A phenylalanine in a surface loop marked the binding site on the target, a nucleotidyltransferase domain-containing protein from Cupriavidus. It lay just beyond a helix that mixed aromatic side chains with very small ones.

Target sequence: MPKQDYPPLWPPGRHRITLPDFRAVAVERFPRDGRRRELYLRLEAWIKRLQSLGVKATLWLDGSFATEKPGPRDIDCILWNPRVEGEMTQATKELLGPLIDKDHVDSEFGLDFFMEGPWSGDRFQREAYWSGVFGFCHDRITAKGFVEIAL

Starting minibinder, 92 residues: MELLSEEEREKLDKELDKMITEDPEENFYGAAGLAIVSIGFAVRAMEKYYEKGLAREEHVERLIAIIRREKGEEAERAVEFLRKILERLRRR

Here is the predicted structure of the unmutated complex.
């Protein structure tokens, strides 16, 4: 499987780190990879817009971006249990809508976006499921690391 | 069931009862995710899927492949358990 054997950036499991730590490992280690820099800046912009609306959530990041693959096409992500601190005004709802709509988020911010919450089903099951998706390479048997960031 | 203590099995069974779906592929990814944390949890999940008619040969084969990459007697015993499930699926 030579083409699917890009070394993971993190050892197997879920790694709770900060956004600056994620940047240091996945972007700054690849200074010639303009695609990684572009994708990171778009991810950062999306996060800042969510935070400007008072959104709290847990974010998982994965995909080829979490490996040494040159020029990844997107960043796989899951936004867990987004909630707005404070009053959810109609204006906030209208601004938030595009930021949690998969088609818009994927095209505008270069993500492969999914959102999970109480409406998705049992939290234990959803976390196990996505751990099984994010925690393995394309061969589906080699374990790799993925990232969790608190928003 | 020798991979988990009775207390561990009882706690896990309560969570598994909440997580099992009608989609065998979704269930498989759940078992794979559990294997990251505990081989015993993953094996018990697949066993419950089998008991409910939701296990599939390809998913058991993949779970075996995942676990056999681990070293030690726990992994060897887990593979042995899963192979019994696989045989039963092939014969009903």
């Amino acid at each position: 499987m030579p083409k699917q054997d890009y070394p993971p950036l993190w050892p197997p499991g879920r790694h709770r780190i900060t956004l600056p730590d994620f940047r240091a490992v996945a972007v700054e280690r690849f200074p010639r990879d303009g695609r990684r820099r572009e994708l990171y800046l778009r991810l950062e912009a999306w996060i800042k817009r969510l935070q400007s609306l008072g959104v709290k959530a847990t974010l998982w990041l994965d995909g080829s971006f979490a490996t040494e693959k040159p020029g990844p096409r997107d960043i796989d992500c899951i936004l867990w249990n987004p909630r707005v601190e404070g009053e959810m005004t109609q204006a906030t709802k209208e601004l938030l809508g595009p930021l949690i709509d998969k088609d818009h988020v994927d095209s505008e911010f270069g993500l492969d976006f999914f959102m999970e919450g109480p409406w998705s089903g049992d939290r234990f099951q959803r976390e196990a499921y996505w751990s099984g998706v994010f925690g393995f390479c394309h061969d589906r048997i080699t374990a790799k690391g993925f990232v969790e960031i608190a928003l | 069931m020798e991979l988990l203590s009775e207390e561990e099995r009882e706690k896990l069974d309560k969570e598994l009862d909440k997580m099992i779906t009608e989609d065998p592929e979704e269930n498989f990814y759940g078992a794979a995710g559990l294997a990251i944390v505990s081989i015993g949890f993953a094996v018990r999940a697949m066993e419950k899927y089998y008991e409910k008619g939701l296990a599939r040969e390809e998913h058991v084969e993949r779970l075996i492949a995942i676990i056999r990459r681990e070293k030690g007697e726990e992994a060897e015993r887990a593979v042995e358990f899963l192979r019994k499930i696989l045989e039963r699926l092939r014969r009903r």

All structures described here were modeled, so every effect on binding is a prediction and not a measurement.

That phenylalanine, F136, belonged to a site running from D122 to A143; residues in this range are the target's, and lower numbers are the binder's. At the start, binder helix 1 lay against F124 and Q125, helix 2 followed the target helix to F136, and helix 4 met the loop around I141. Each mutant was made from the best design so far, the incumbent, and compared with it.

## Mutant 1: Y29F/I66V

Y29F/I66V scored far below the starting design. In helix 2, Y29 had rested against Y129, V133 and R140 and hydrogen-bonded to the arginine, while I66 in helix 4 had touched F136 and I141. The mutant lacked only a hydroxyl and a methyl group, yet could not be placed reliably on the target. Either loss may have been responsible.

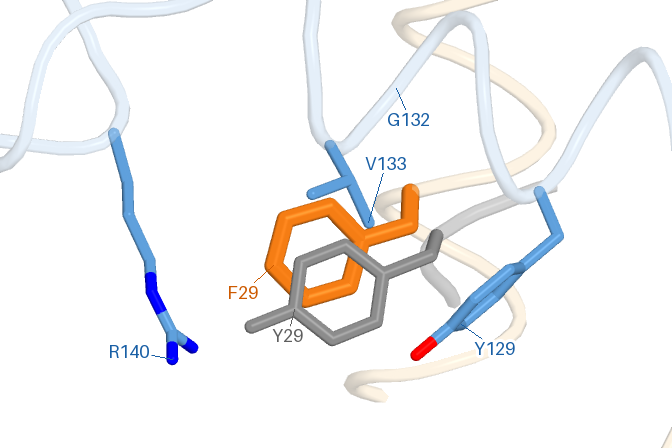
Y29F beside target Y129, V133 and R140, with the old side chain gray, the new one orange and target residues blue. Dashes in these pictures mark polar contacts in a single prediction; the text counts only contacts that most of the models share.

## Mutant 2: M19G

With M19G, predicted affinity increased greatly, and this mutant became the incumbent. The methionine in helix 1 had lain against F124 and Q125, whereas glycine only grazed Q125. However, the backbone of E15 gained a hydrogen bond to Q125 and K18 reached D122, although Y29 lost its hydrogen bond to R140. Removing the side chain probably let helix 1 settle more closely: a residue that makes contacts can still be in the way.

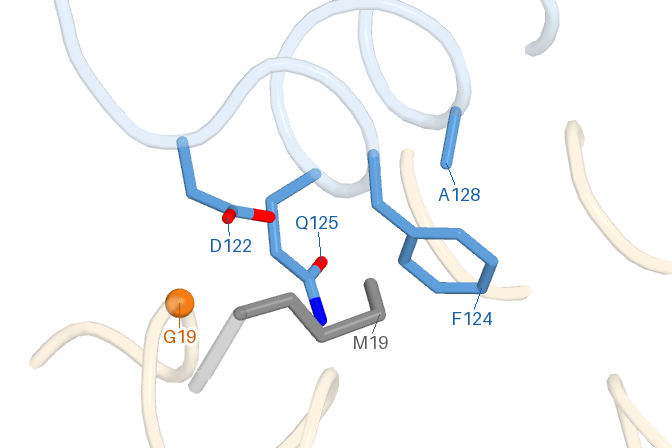
M19G with target D122, F124, Q125 and A128.

## Mutant 3: R69K/E70A

R69K/E70A improved predicted binding, and both helix 4 changes were carried forward. Lysine leaned on I141 as arginine had, and position 70 had no lasting target contact in either form. Elsewhere, the E15 backbone bond to Q125 and the packing of Y29 against R140 disappeared. These contacts do not explain the gain.

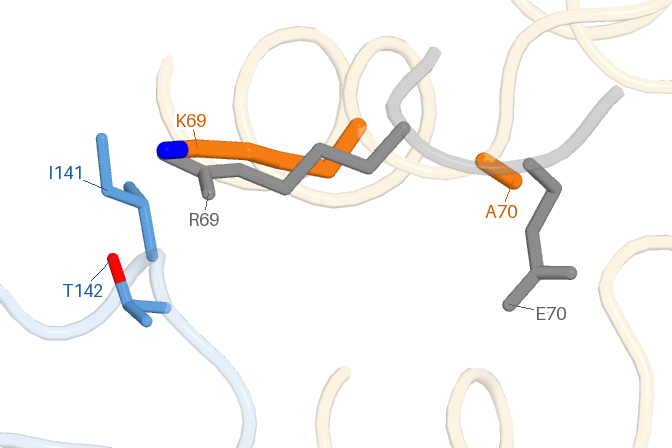
R69K/E70A near target I141 and T142.

## Mutant 4: E26M/I66A

Predicted affinity decreased sharply for E26M/I66A. Methionine in helix 2 preserved the contact with Y129 but, being uncharged, could not replace the salt bridge from E26 to R126. Alanine at 66 still touched I141 but fell short of F136. Either loss could have been costly, and the renewed contacts between Y29 and R140 did not compensate.

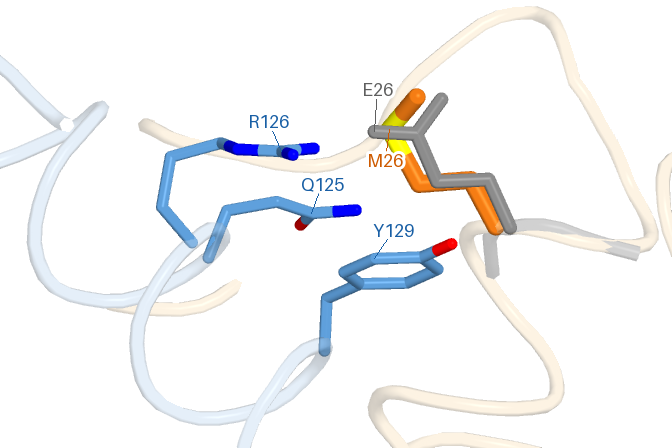
E26M with target Q125, R126 and Y129.

## Mutant 5: G30V/I36L

G30V/I36L scored above the incumbent and replaced it. In helix 2, G30 had only brushed Q125, A128 and Y129, whereas valine nestled against A128 and Y129. Leucine at 36 kept the isoleucine's partners, S131, G135 and F136, and the backbones of E15 and L16 gained hydrogen bonds to Q125. Valine plausibly filled a gap, and leucine generally suits a helix better than isoleucine, but neither change was tested alone.

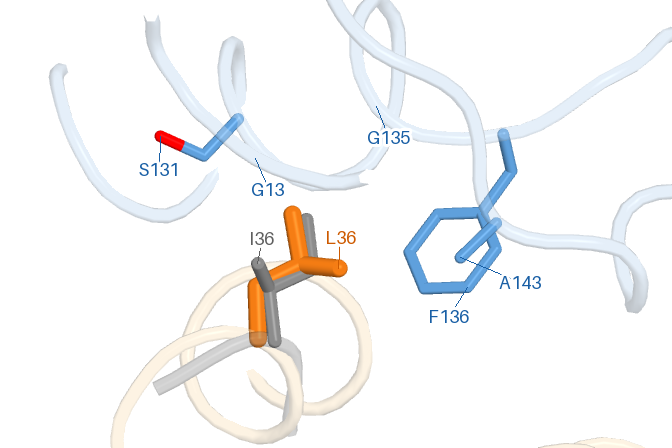
I36L among target S131, G135, F136 and A143.

## Mutant 6: L12A/L34F

Predicted binding was reduced by L12A/L34F. Shortening L12 in helix 1 removed its contact with F124. The new ring at 34 in helix 2 still met F124 and A128, and binder F41 also reached F124, but the contacts of L16 with Q125, V30 with A128 and R62 with R140 were lost. The larger ring may have shifted the fit, or the missing leucine may have left F124 less well covered.

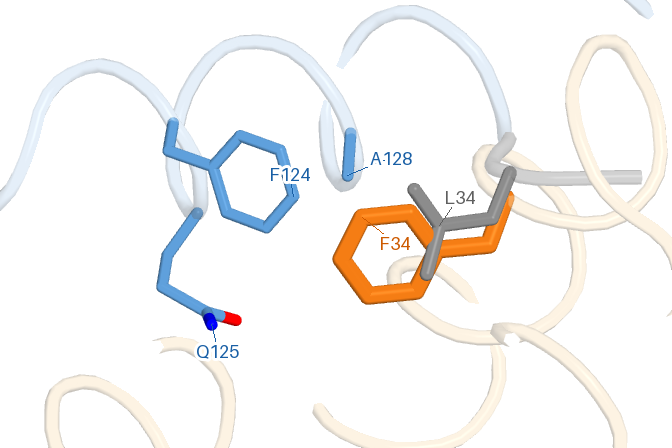
L34F beside target F124, Q125 and A128.

## Mutant 7: G19S/G33L

G19S/G33L scored far below the incumbent, and no dependable bound arrangement emerged. G19 had skimmed Q125, while G33 in helix 2 had faced A128, S131, G132 and F136 with only faint contact. Glycine allows helices to approach closely, so leucine at 33 probably had no room. The serine may also have contributed.

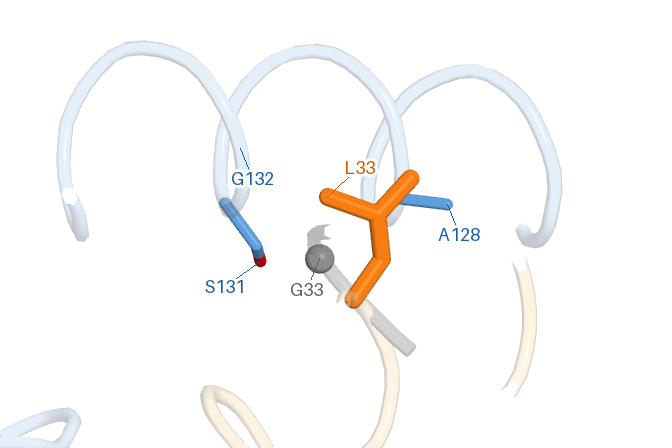
G33L opposite target A128, S131 and G132.

## Mutant 8: F28W/Y29E

With F28W/Y29E, predicted affinity decreased. In the incumbent, Y29 lay across Y129, G132, V133 and R140 and again hydrogen-bonded to R140. Glutamate formed a salt bridge with that arginine and a hydrogen bond to the V133 backbone, but gave up G132, and binder R62 parted from R140. Tryptophan at 28 just reached R140, where phenylalanine had made no regular contact. The new polar bonds may have been worth less than the ring's broad packing, though the tryptophan's share is unknown.

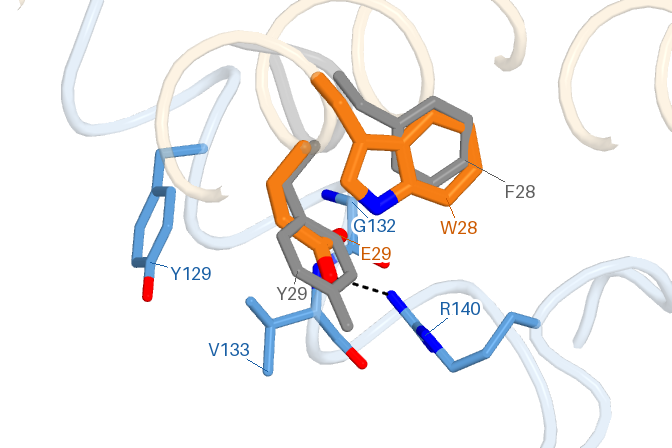
F28W/Y29E with target Y129, G132, V133 and R140.

## Mutant 9: E15I/E25N

E15I/E25N reduced predicted binding. Isoleucine removed a negative charge near D122 and still touched F124, but the backbone bonds from positions 15 and 16 to Q125 gave way to one from G19. V30 reached Q125, while L12 left F124 and K18 left D122. Position 25 stayed off the target. The pattern suggests that helix 1 shifted, perhaps because a beta-branched side chain sat poorly in it.

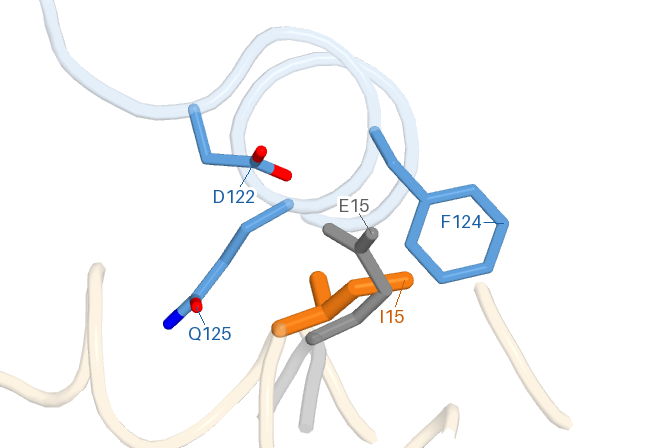
E15I near target D122, F124 and Q125.

## Mutant 10: E25L/G33D

Predicted binding was greatly reduced for E25L/G33D, which yielded no trustworthy model of the complex. Because E25 had not engaged the target, position 33 was the likelier cause. Aspartate would crowd the target helix around A128, S131 and G132 and bury a charge there. Together with G33L, this pointed to a lack of space, although both came with a second change.

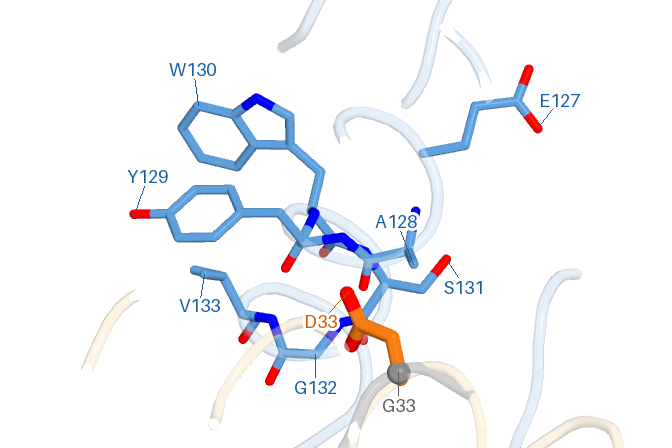
G33D laid onto the earlier design's pose, beside target residues E127 to V133.

## Mutant 11: L16M/V30I

L16M/V30I left predicted binding essentially unchanged, and the incumbent stayed. Isoleucine covered A128 and Y129 as valine had. Position 16 lost its backbone bond to Q125, but G19 gained one, K18 formed a salt bridge with D122, and F41 met F124. The gains and losses seem to have balanced.

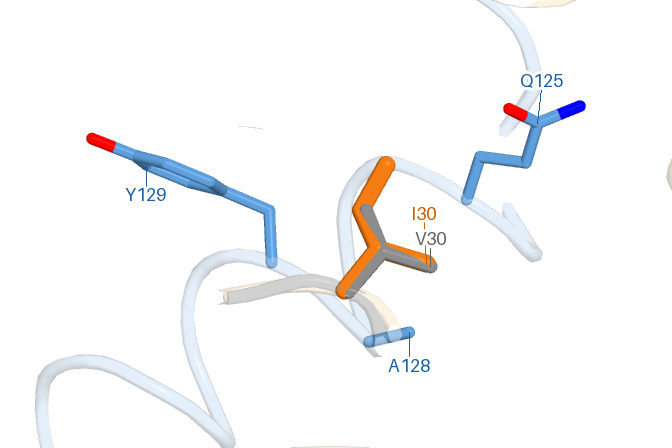
V30I with target Q125, A128 and Y129.

## Mutant 12: L34D

The single change L34D scored far below the incumbent. Leucine had fitted against F124 and A128, which aspartate hardly reached, and the contacts of L16 with Q125 and R62 with R140 also vanished. A short, charged side chain is costly to strip of water and presumably offered this nonpolar patch little in return.

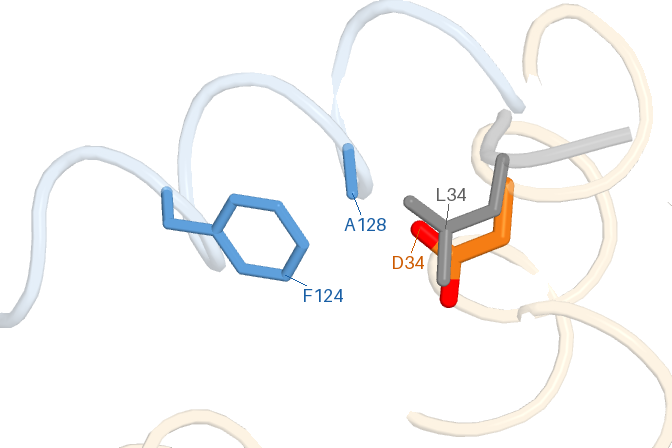
L34D beside target F124 and A128.

## Mutant 13: E15K/A65F

E15K/A65F scored about level with the incumbent and was not kept. Lysine retained the F124 contact and removed the like-charge pairing with D122, but the backbone bond to Q125 was lost. In helix 4, phenylalanine touched I141 as alanine had, now joined by R62. Unless the changes offset each other, neither the charge at 15 nor its backbone bond was decisive.

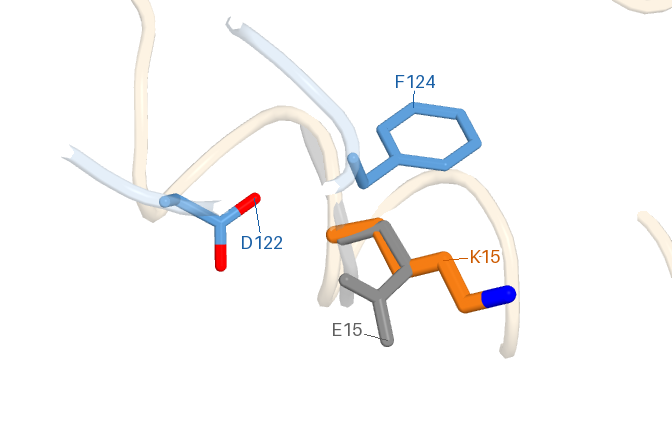
E15K near target D122 and F124.

## Mutant 14: L16T/I20G

Predicted affinity decreased with L16T/I20G. The L16 backbone had bonded to Q125, and I20, in the loop after helix 1, had lightly touched the same residue. Neither replacement held on to the target, and K18 lost D122, although R62 gained I141. Threonine and glycine both favor helices less than the residues they replaced, so the end of helix 1 may have loosened.

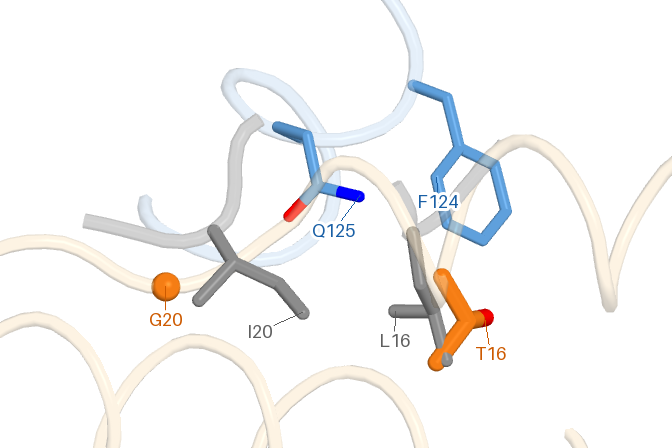
L16T/I20G with target F124 and Q125.

## Mutant 15: L36A

L36A scored below the incumbent. Leucine had spanned S131, G135 and F136, whereas alanine maintained none of these contacts. With no other contact altered, the loss most likely reflected the packing that the larger side chain had supplied.

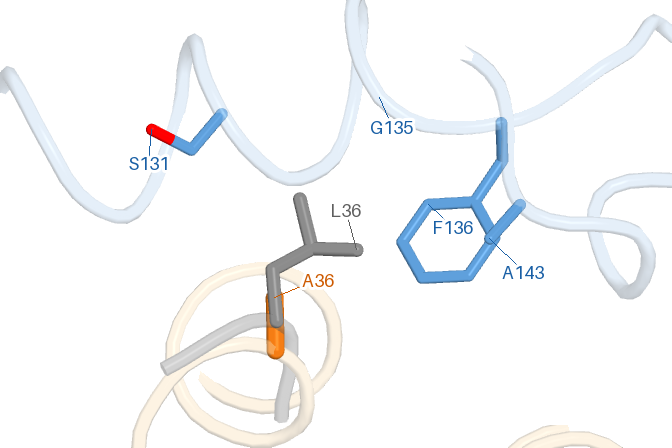
L36A beside target S131, G135, F136 and A143.

## Mutant 16: E15V/K18N

For E15V/K18N, predicted binding was reduced. Valine kept F124, but asparagine did not reach D122 as lysine had. Backbone bonding to Q125 moved from positions 15 and 16 to G19, and F41 met F124, while V30 lost A128 and R62 lost R140. The resemblance to E15I suggests that beta-branching at 15 disturbed helix 1, though both mutants also lost the contact from position 18.

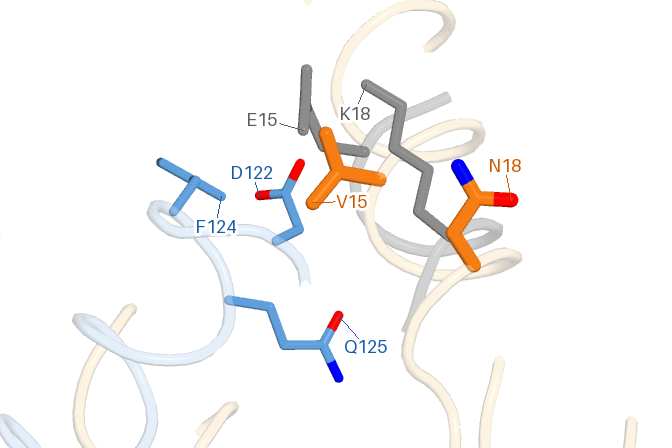
E15V/K18N with target D122, F124 and Q125.

## What the target favors

The best design overall was mutant 5, carrying M19G/G30V/I36L/R69K/E70A. It scored far above the starting design, and its interface was predicted with confidence.

Final sequence: MELLSEEEREKLDKELDKGITEDPEENFYVAAGLALVSIGFAVRAMEKYYEKGLAREEHVERLIAIIRKAKGEEAERAVEFLRKILERLRRR

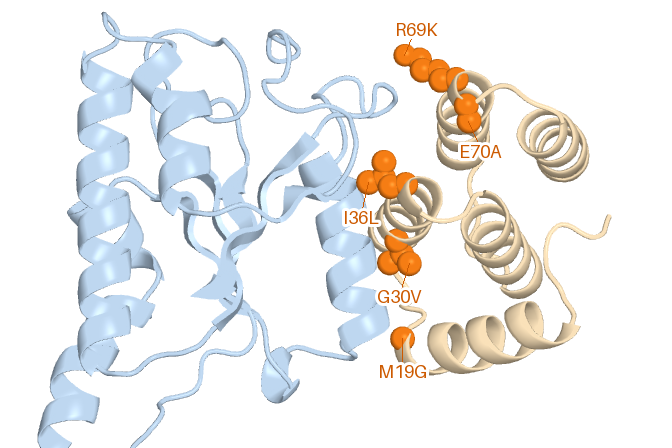
The final complex, with the target pale blue, the binder pale orange and side chains that differ from the start as orange spheres.

The predictions favor an interface centered on helix 2, with side chains sized to the target's surface. They support leucine at 34 against F124 and A128, leucine at 36 against S131, G135 and F136, and valine or isoleucine at 30 over A128 and Y129. Paired changes also argue for keeping glycine at 33, tyrosine at 29 between Y129 and R140, and glutamate at 26 opposite R126.

On the flanks, the predictions favor glycine at 19, with L12, L16 and K18 holding helix 1 near F124, Q125 and D122, and isoleucine at 66 to span F136 and I141. They weigh most clearly against aspartate at 34, alanine at 36 and methionine at 19. Less directly, they discourage added bulk at 33, beta-branching at 15 or 16, and a shorter side chain at 66.